# Editing an antibody Fv against a LytTR-type domain

The starting design is an antibody Fv that sits with its three heavy-chain loops, and two of its light-chain loops, against the C-terminal part of the target. That target is an HTH LytTR-type domain-containing protein from Eubacteriales, possibly just one domain of it.

Target sequence: MNVIVEEQEDLIEDQVVIYCREENQEIRKIKGFIKNINTKLCTSLDFKKVMITPDEIYYIESVDKKTFVYIKDKVLECSLKLYEIEDRFKEFSFFRANKSTIVNVMYIKDINILLNRNLLVTLESKEKITISRRNVKDFRKLIGWE

Starting design: VH: EVQLVESGGGLVKPGGSLKLSCTASGFTFNIFRMSWVRQTPEKRLEWVAFIYNSGSSTYYPDTVKGRFTISRDNAENTLYLQMSSLKSEDTAIYYCARQFFMVFDYWGLGTTLTVSS VL: DIQMTQSPSSLSASLGGRVTITCKASQDISNDVAWYQHKPGKGPRLLIHYAYRLQPGIPSRFSGSGSGRDYSFSISNLEPEDVATYYCLQDYSGYSFGAGTKLELK

In silico complex, binder last:
């Protein structure tokens, strides 16, 4: 296996390109390792780039076609749409709670069942997120509450 | 249904090593933080190790830090506890536990480690 | 380190009766308390989290209350299956269990 590193000073971020005859098990292991190193989300605060890991995120909200990422004591903006975030971070503890919100299941502190059969989720941050009833079945399966 | 099944317990001499395993089913394993918790012969419960859902961070109480290593294989739905430099005080039933609501909501049946000369 | 002082260490009570177990934390833990039931040969079972939130599938005869440092757990209308050891847990900072309360029937 040949490895080539080419420095380019004008790059915004580092890139890895794999040229292979077929994606075999060894190539999948290398791809998995690279994904684990580069599992960060590019966000912004006051026009400055902020790189965060998904483990820092309490929830993500879409408001007026803008994506806001909520971490401890800060709100950041992200250029990705909710569905892009879901696809990119399938292996993390994100769950689409409703049309406008992704919740990090890892930070759920409590759940209440509302009269309209929605779930009201309280996060460690004290913030409250609604899981809409159409998503409740998938959520219960995810956590083993059939 | 949620199930956690521990294995790998046994009898070990002081200074020895042993690796415990826990296989998870009935839920999406890779989105949950996981722990090992032990029950001593005196019937006390003690938290032993904690790992993030991705495996990115691990935490230990001082009593086992440097001797125990928690790890996970999310592709195999399996949690591990590698124990080394074992002491008689490590004799206990070891439980695999899932974290939800910031506490341990599901536990296995446990696997017994005995450290004796 | 947050210490949880659980009382009493053992209890004996009659069927249909009511028992109360207490845990006192060494500092304010803001309701970050859980209660567990443990029977020999089984794993612990979570009954209550966040001081008073009953887990799905747990009968309403189990209850929790308290605030600050002082927390209580009660079982009303005692049944034979309630024979177990009960533990409190704080999750405010790290994890600390109480020493346990063994419940027996008269």

Numbering runs sequentially along each chain, and binder residues are marked heavy or light. Heavy CDR-H1 lies along target E91 to S93, L142 and I143, while CDR-H2 meets target D55 and M106. CDR-H3 rests on target I108 to I111, I143 and W145, and the light chain pairs charges with target K109 and D110. Every structure and outcome here is computed, and none is measured.

1. Do heavy R33F and R98K make this a better binder? No, a far worse one is predicted. In the starting design, heavy R33 lies against target M106, and heavy R98 hydrogen-bonds to the backbone of target I143. The variant has no reliable pose, so its contacts are unknown. Lysine keeps the charge but may lack the reach for that bond, though losing heavy R33 could matter as much. The starting design remains the current lead.

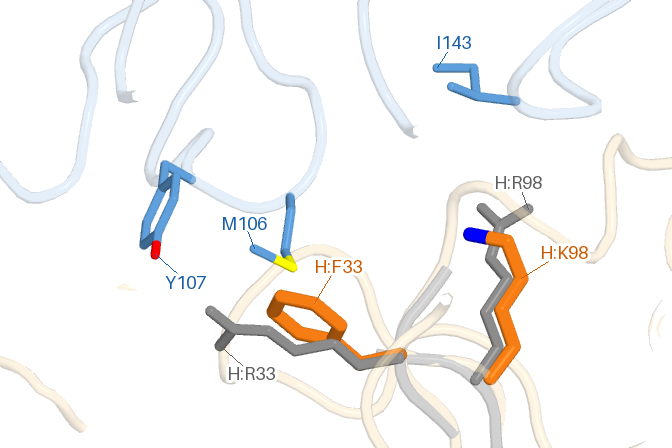
Heavy R33F and R98K overlaid on the earlier pose near target M106, Y107 and I143, with old side chains gray, new ones orange and target residues blue. In every panel, a dashed line is a polar contact in that particular model; only those that persist from model to model count as bonds in the text.

2. Heavy N53P and F101L: keep or toss, binding-wise? Keep; predicted binding improves greatly. In CDR-H2, heavy N53 only grazes the target, whereas proline packs against target M106 and may stiffen the loop. In CDR-H3, heavy L101 retains the phenylalanine's contacts with target K109, D110 and I111 but gives up I108 and, in this model, W145. A smaller hydrophobic side chain seems sufficient there, although the credit cannot be divided. Both edits enter the current lead.

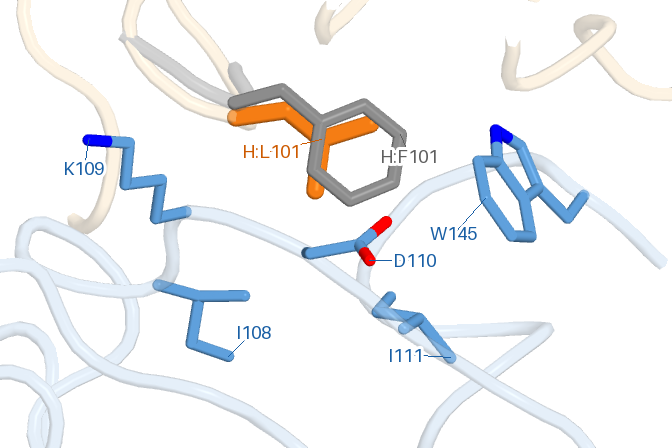
Heavy F101L among target I108, K109, D110, I111 and W145.

3. How do heavy T28E and L101Q rate: affinity-enhancing, affinity-reducing or affinity-neutral? Strongly affinity-reducing, by prediction. Heavy T28 rests on target L142, and heavy L101 on target K109 to I111. No dependable pose emerges for the variant. Both edits put more polar groups beside hydrophobic side chains, where shedding water is probably costly. Neither is carried forward.

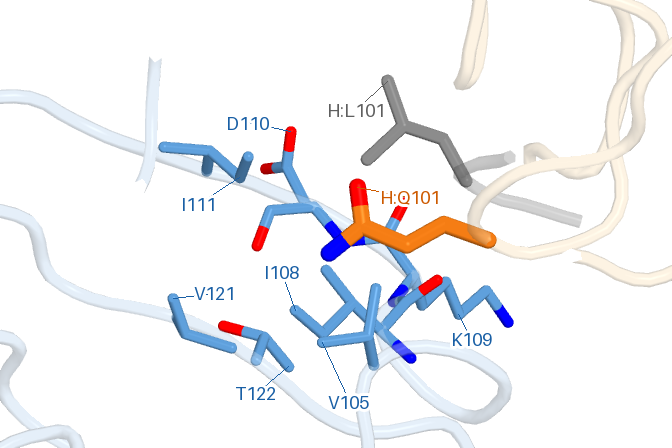
Heavy L101Q overlaid on the earlier pose, with target V105, I108 to I111, V121 and T122.

4. Do heavy N30Y and F32I make this a better binder? Yes, the prediction says they do. Heavy N30 hydrogen-bonds to the backbone of target E91. Tyrosine bonds to the backbone of target K90 instead and also packs on E91 and F92, so it plausibly offers a polar anchor and added surface together. Heavy I32 only brushes target I143, which the phenylalanine covered, but heavy F27 now packs there. The pair joins the current lead.

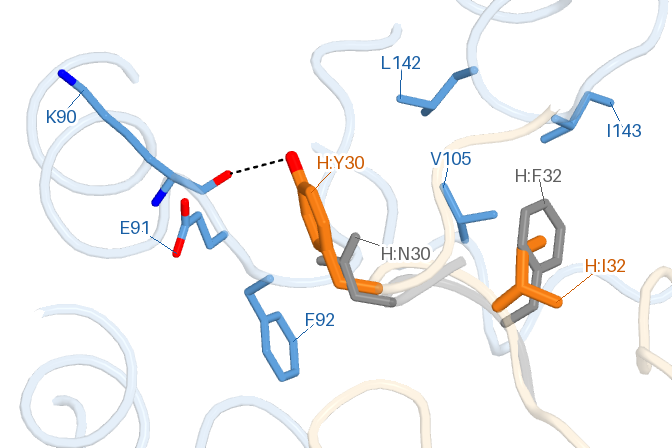
Heavy N30Y and F32I beside target K90, E91, F92, V105, L142 and I143.

5. Heavy G26T and F100G: keep or toss? Toss; modelled binding worsens sharply. Heavy G26 hardly meets target G144, but heavy F100 fills a hydrophobic patch formed by target V105, I108, I111, I143 and W145. The variant cannot be placed with confidence. Removing the ring is the likelier cause, though threonine might also strain the start of CDR-H1. The current lead stands.

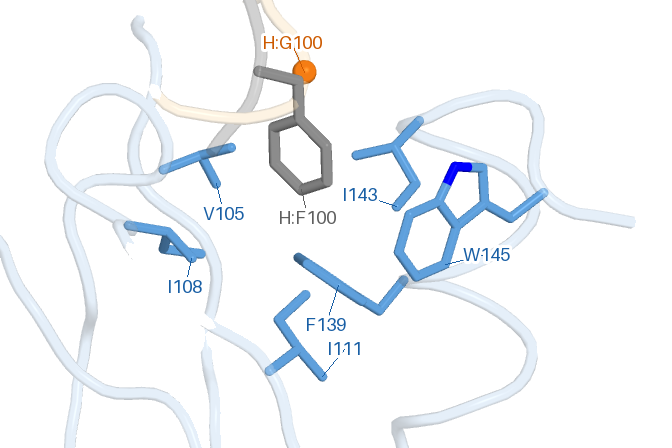
Heavy F100G overlaid on the earlier pose, with target V105, I108, I111, F139, I143 and W145.

6. Are heavy F27W and Y52F affinity-enhancing, affinity-reducing or affinity-neutral? Affinity-enhancing, as computed. Both positions keep their partners: target I143 for heavy W27, and target D55 and M106 for heavy F52, which seems not to need the hydroxyl. Nearby, heavy I31 gains packing on target V105 and heavy I32 on target I143. The larger ring may settle CDR-H1 more snugly, but this round does not separate the edits. The variant becomes the current lead.

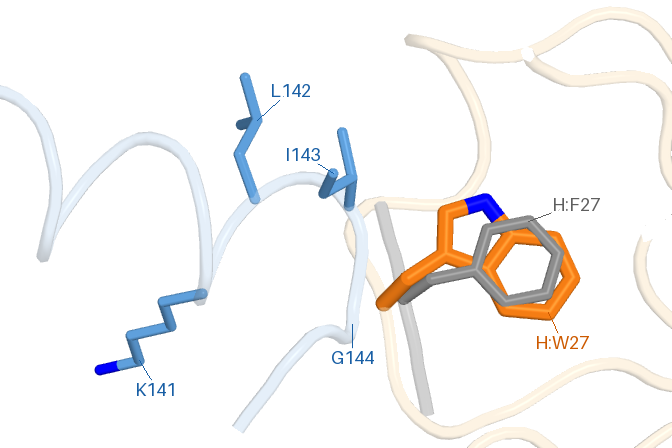
Heavy F27W next to target K141, L142, I143 and G144.

7. Do heavy S56R and F100V make this a better binder? No, it is expected to bind much more weakly. Heavy R56 trades the serine's hydrogen bond with target D55 for contact with target T39. Heavy V100 reaches only target W145, losing V105, I111 and I143, and heavy I32 also leaves target I143. New hydrogen bonds from heavy S54 to target D55 and from heavy I31 to target S93 apparently cannot repay the lost packing. Both edits are dropped.

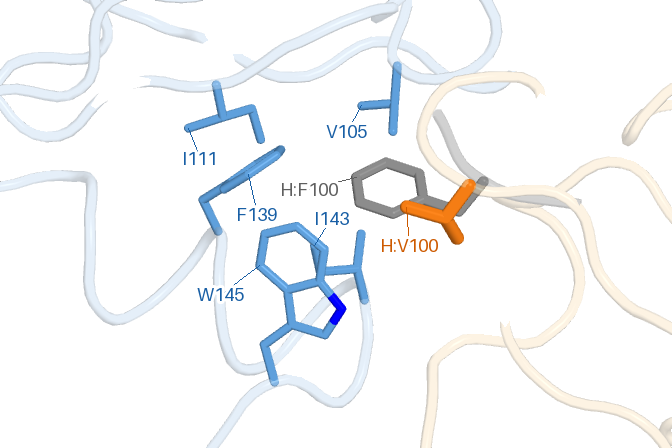
Heavy F100V facing target V105, I111, F139, I143 and W145.

8. Heavy S54R and light R53Y: keep or toss, binding-wise? Toss; predicted binding worsens. Heavy R54 adds target E91 to the serine's contact with F92, but makes no salt bridge. Light Y53 merely rests against target D110, with which the arginine paired its charge. Heavy I31 gains a backbone bond to target S93, while heavy P53 loses contact with that residue and heavy R33 loses its bond to the backbone of target M106. The lost polar links may explain the decline. The current lead is unchanged.

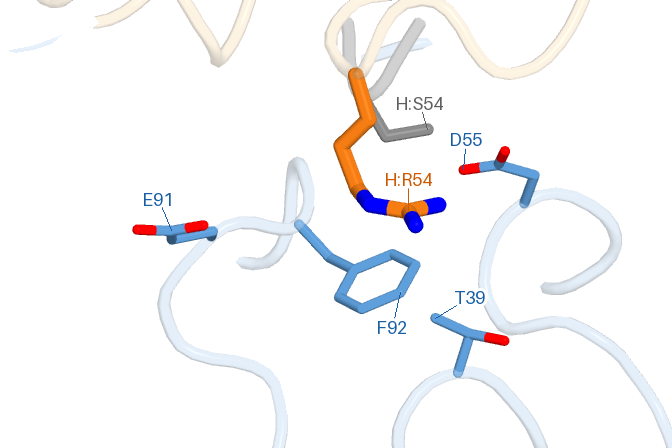
Heavy S54R with target T39, D55, E91 and F92.

9. Where do heavy T28M and Y30L fall: affinity-enhancing, affinity-reducing or affinity-neutral? Heavily affinity-reducing in the model. Heavy M28 still packs on target L142, but the backbone-to-backbone hydrogen bond is gone. Heavy L30 scarcely reaches target E91, giving up F92 and the bond to K90. Heavy V2, I31 and I32 lose their packing on target G144, V105 and I143 respectively. Although heavy S54 gains a bond to target D55, CDR-H1 appears to loosen as a whole. Neither edit is kept.

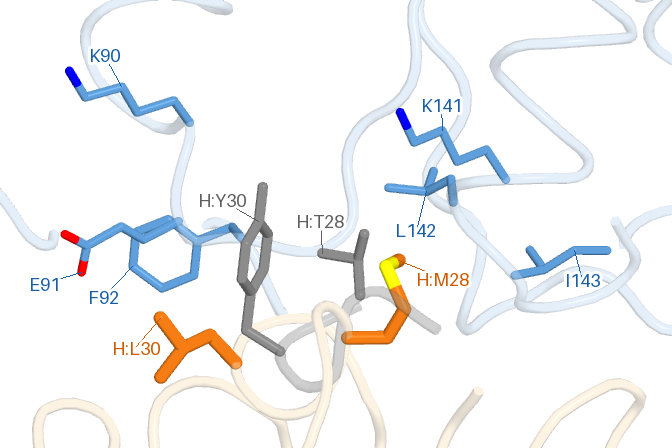
Heavy T28M and Y30L near target K90 to F92 and K141 to I143.

10. Do heavy I31D and S56G make this a better binder? No, a much worse one, according to the prediction. Heavy I31 nestles among target S93, V105 and L142, and heavy S56 hydrogen-bonds to target D55. The variant yields no trustworthy pose. Aspartate would bring a charge into a largely nonpolar site, and glycine has no hydroxyl to offer, so either could hurt. The current lead stays.

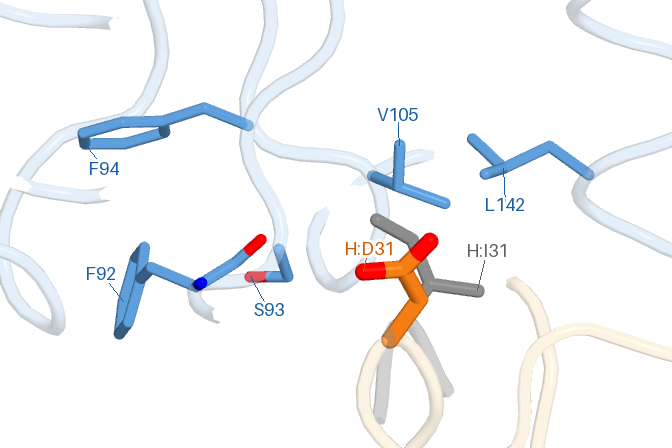
Heavy I31D overlaid on the earlier pose, with target F92, S93, F94, V105 and L142.

11. Heavy T28R and light R53A: keep or toss? Toss; computed binding weakens. Heavy R28 preserves both the threonine's backbone bond and its packing with target L142. Light A53, however, is too short to do more than graze target D110. As in round 8, the salt bridge disappears, which makes it the leading suspect, though neither round tests it alone. The edits are set aside.

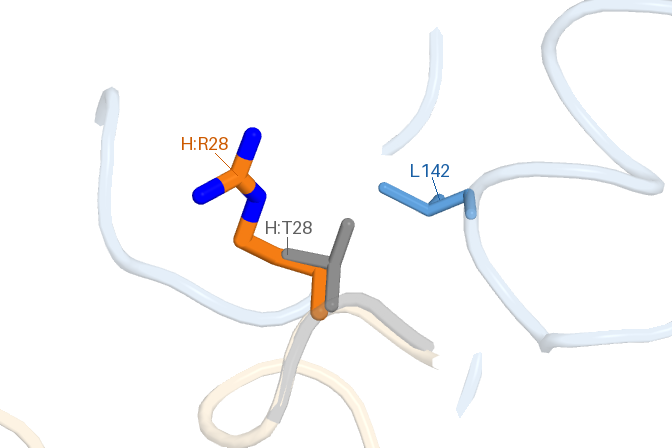
Heavy T28R against target L142.

12. Are heavy P53V and L101E affinity-enhancing, affinity-reducing or affinity-neutral? Severely affinity-reducing, as modelled. In the current lead, heavy P53 packs on target S93 and M106, and heavy L101 on target K109 to I111 and W145. No credible pose is found for the variant. Glutamate would sit beside both acidic target D110 and hydrophobic I111, echoing the polar edit of round 3, and valine may relax CDR-H2. Neither goes forward.

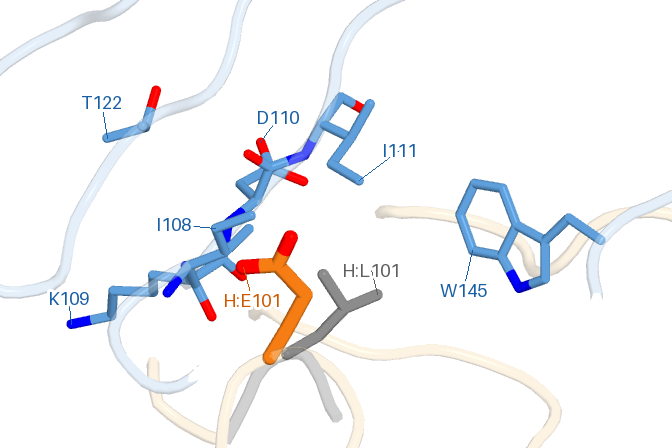
Heavy L101E overlaid on the earlier pose, with target I108 to I111, T122 and W145.

13. Do heavy W27I and F100W make this a better binder? No, predicted binding falls steeply. Both original rings press on target I143, and heavy F100 also meets target V105, I111 and W145. The variant's placement is too uncertain to read contacts from. Tryptophan may overfill a site that glycine and valine underfill, or the smaller residue at heavy 27 may leave a gap. The current lead holds.

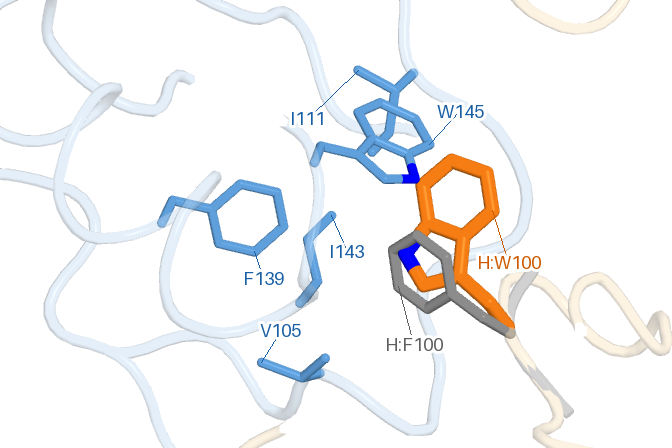
Heavy F100W overlaid on the earlier pose, with target V105, I111, F139, I143 and W145.

14. Heavy R33K and R98L: keep or toss, binding-wise? Toss; binding is expected to be far weaker. Heavy R33 and R98 hydrogen-bond to the backbone at target M106 and I143 respectively. As in round 1, replacing both leaves no convincing pose. Leucine's side chain cannot donate a hydrogen bond, and lysine may not reproduce arginine's geometry, but which loss matters more is unresolved. Both arginines stay.

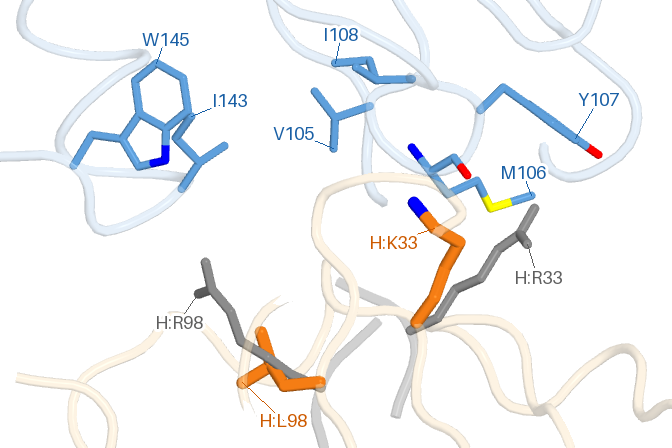
Heavy R33K and R98L overlaid on the earlier pose, with target V105 to I108, I143 and W145.

The best design overall is the one from round 6, carrying heavy F27W, N30Y, F32I, Y52F, N53P and F101L. It is predicted to bind far better than the starting design, and its interface is modelled with confidence.

Final design: VH: EVQLVESGGGLVKPGGSLKLSCTASGWTFYIIRMSWVRQTPEKRLEWVAFIFPSGSSTYYPDTVKGRFTISRDNAENTLYLQMSSLKSEDTAIYYCARQFLMVFDYWGLGTTLTVSS VL: DIQMTQSPSSLSASLGGRVTITCKASQDISNDVAWYQHKPGKGPRLLIHYAYRLQPGIPSRFSGSGSGRDYSFSISNLEPEDVATYYCLQDYSGYSFGAGTKLELK

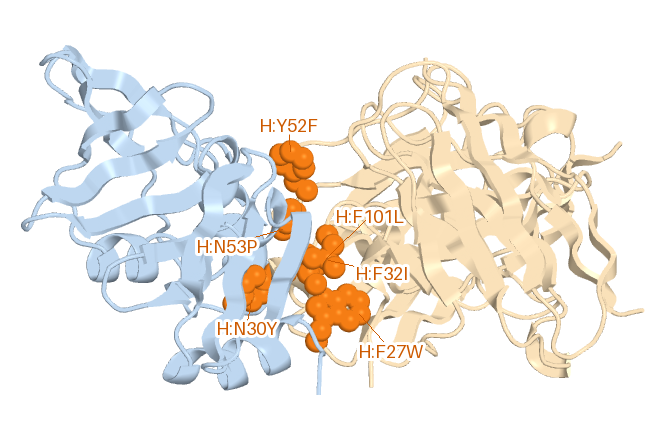
The whole final complex, with the target pale blue, the binder pale orange and side chains that differ from the start as orange spheres.

Since every round changes two residues, preferences at single positions are inferences. The predictions favor close hydrophobic cover of target V105, I111, L142, I143 and W145: phenylalanine at heavy 100, leucine at heavy 101, isoleucine at heavy 31 and a large aromatic ring at heavy 27. They also favor tyrosine at heavy 30 for target K90 to F92, and phenylalanine and proline at heavy 52 and 53 for target M106.

Around that core, the favored designs keep their polar anchors. Arginines at heavy 33 and 98 and the main chain of heavy T28 bond to the target's backbone, heavy S56 bonds to target D55, and light R53 pairs with target D110. The predictions argue against polar or acidic side chains at heavy 31 and 101, against shrinking or enlarging heavy F100, and against giving up those anchors for nonpolar contact alone.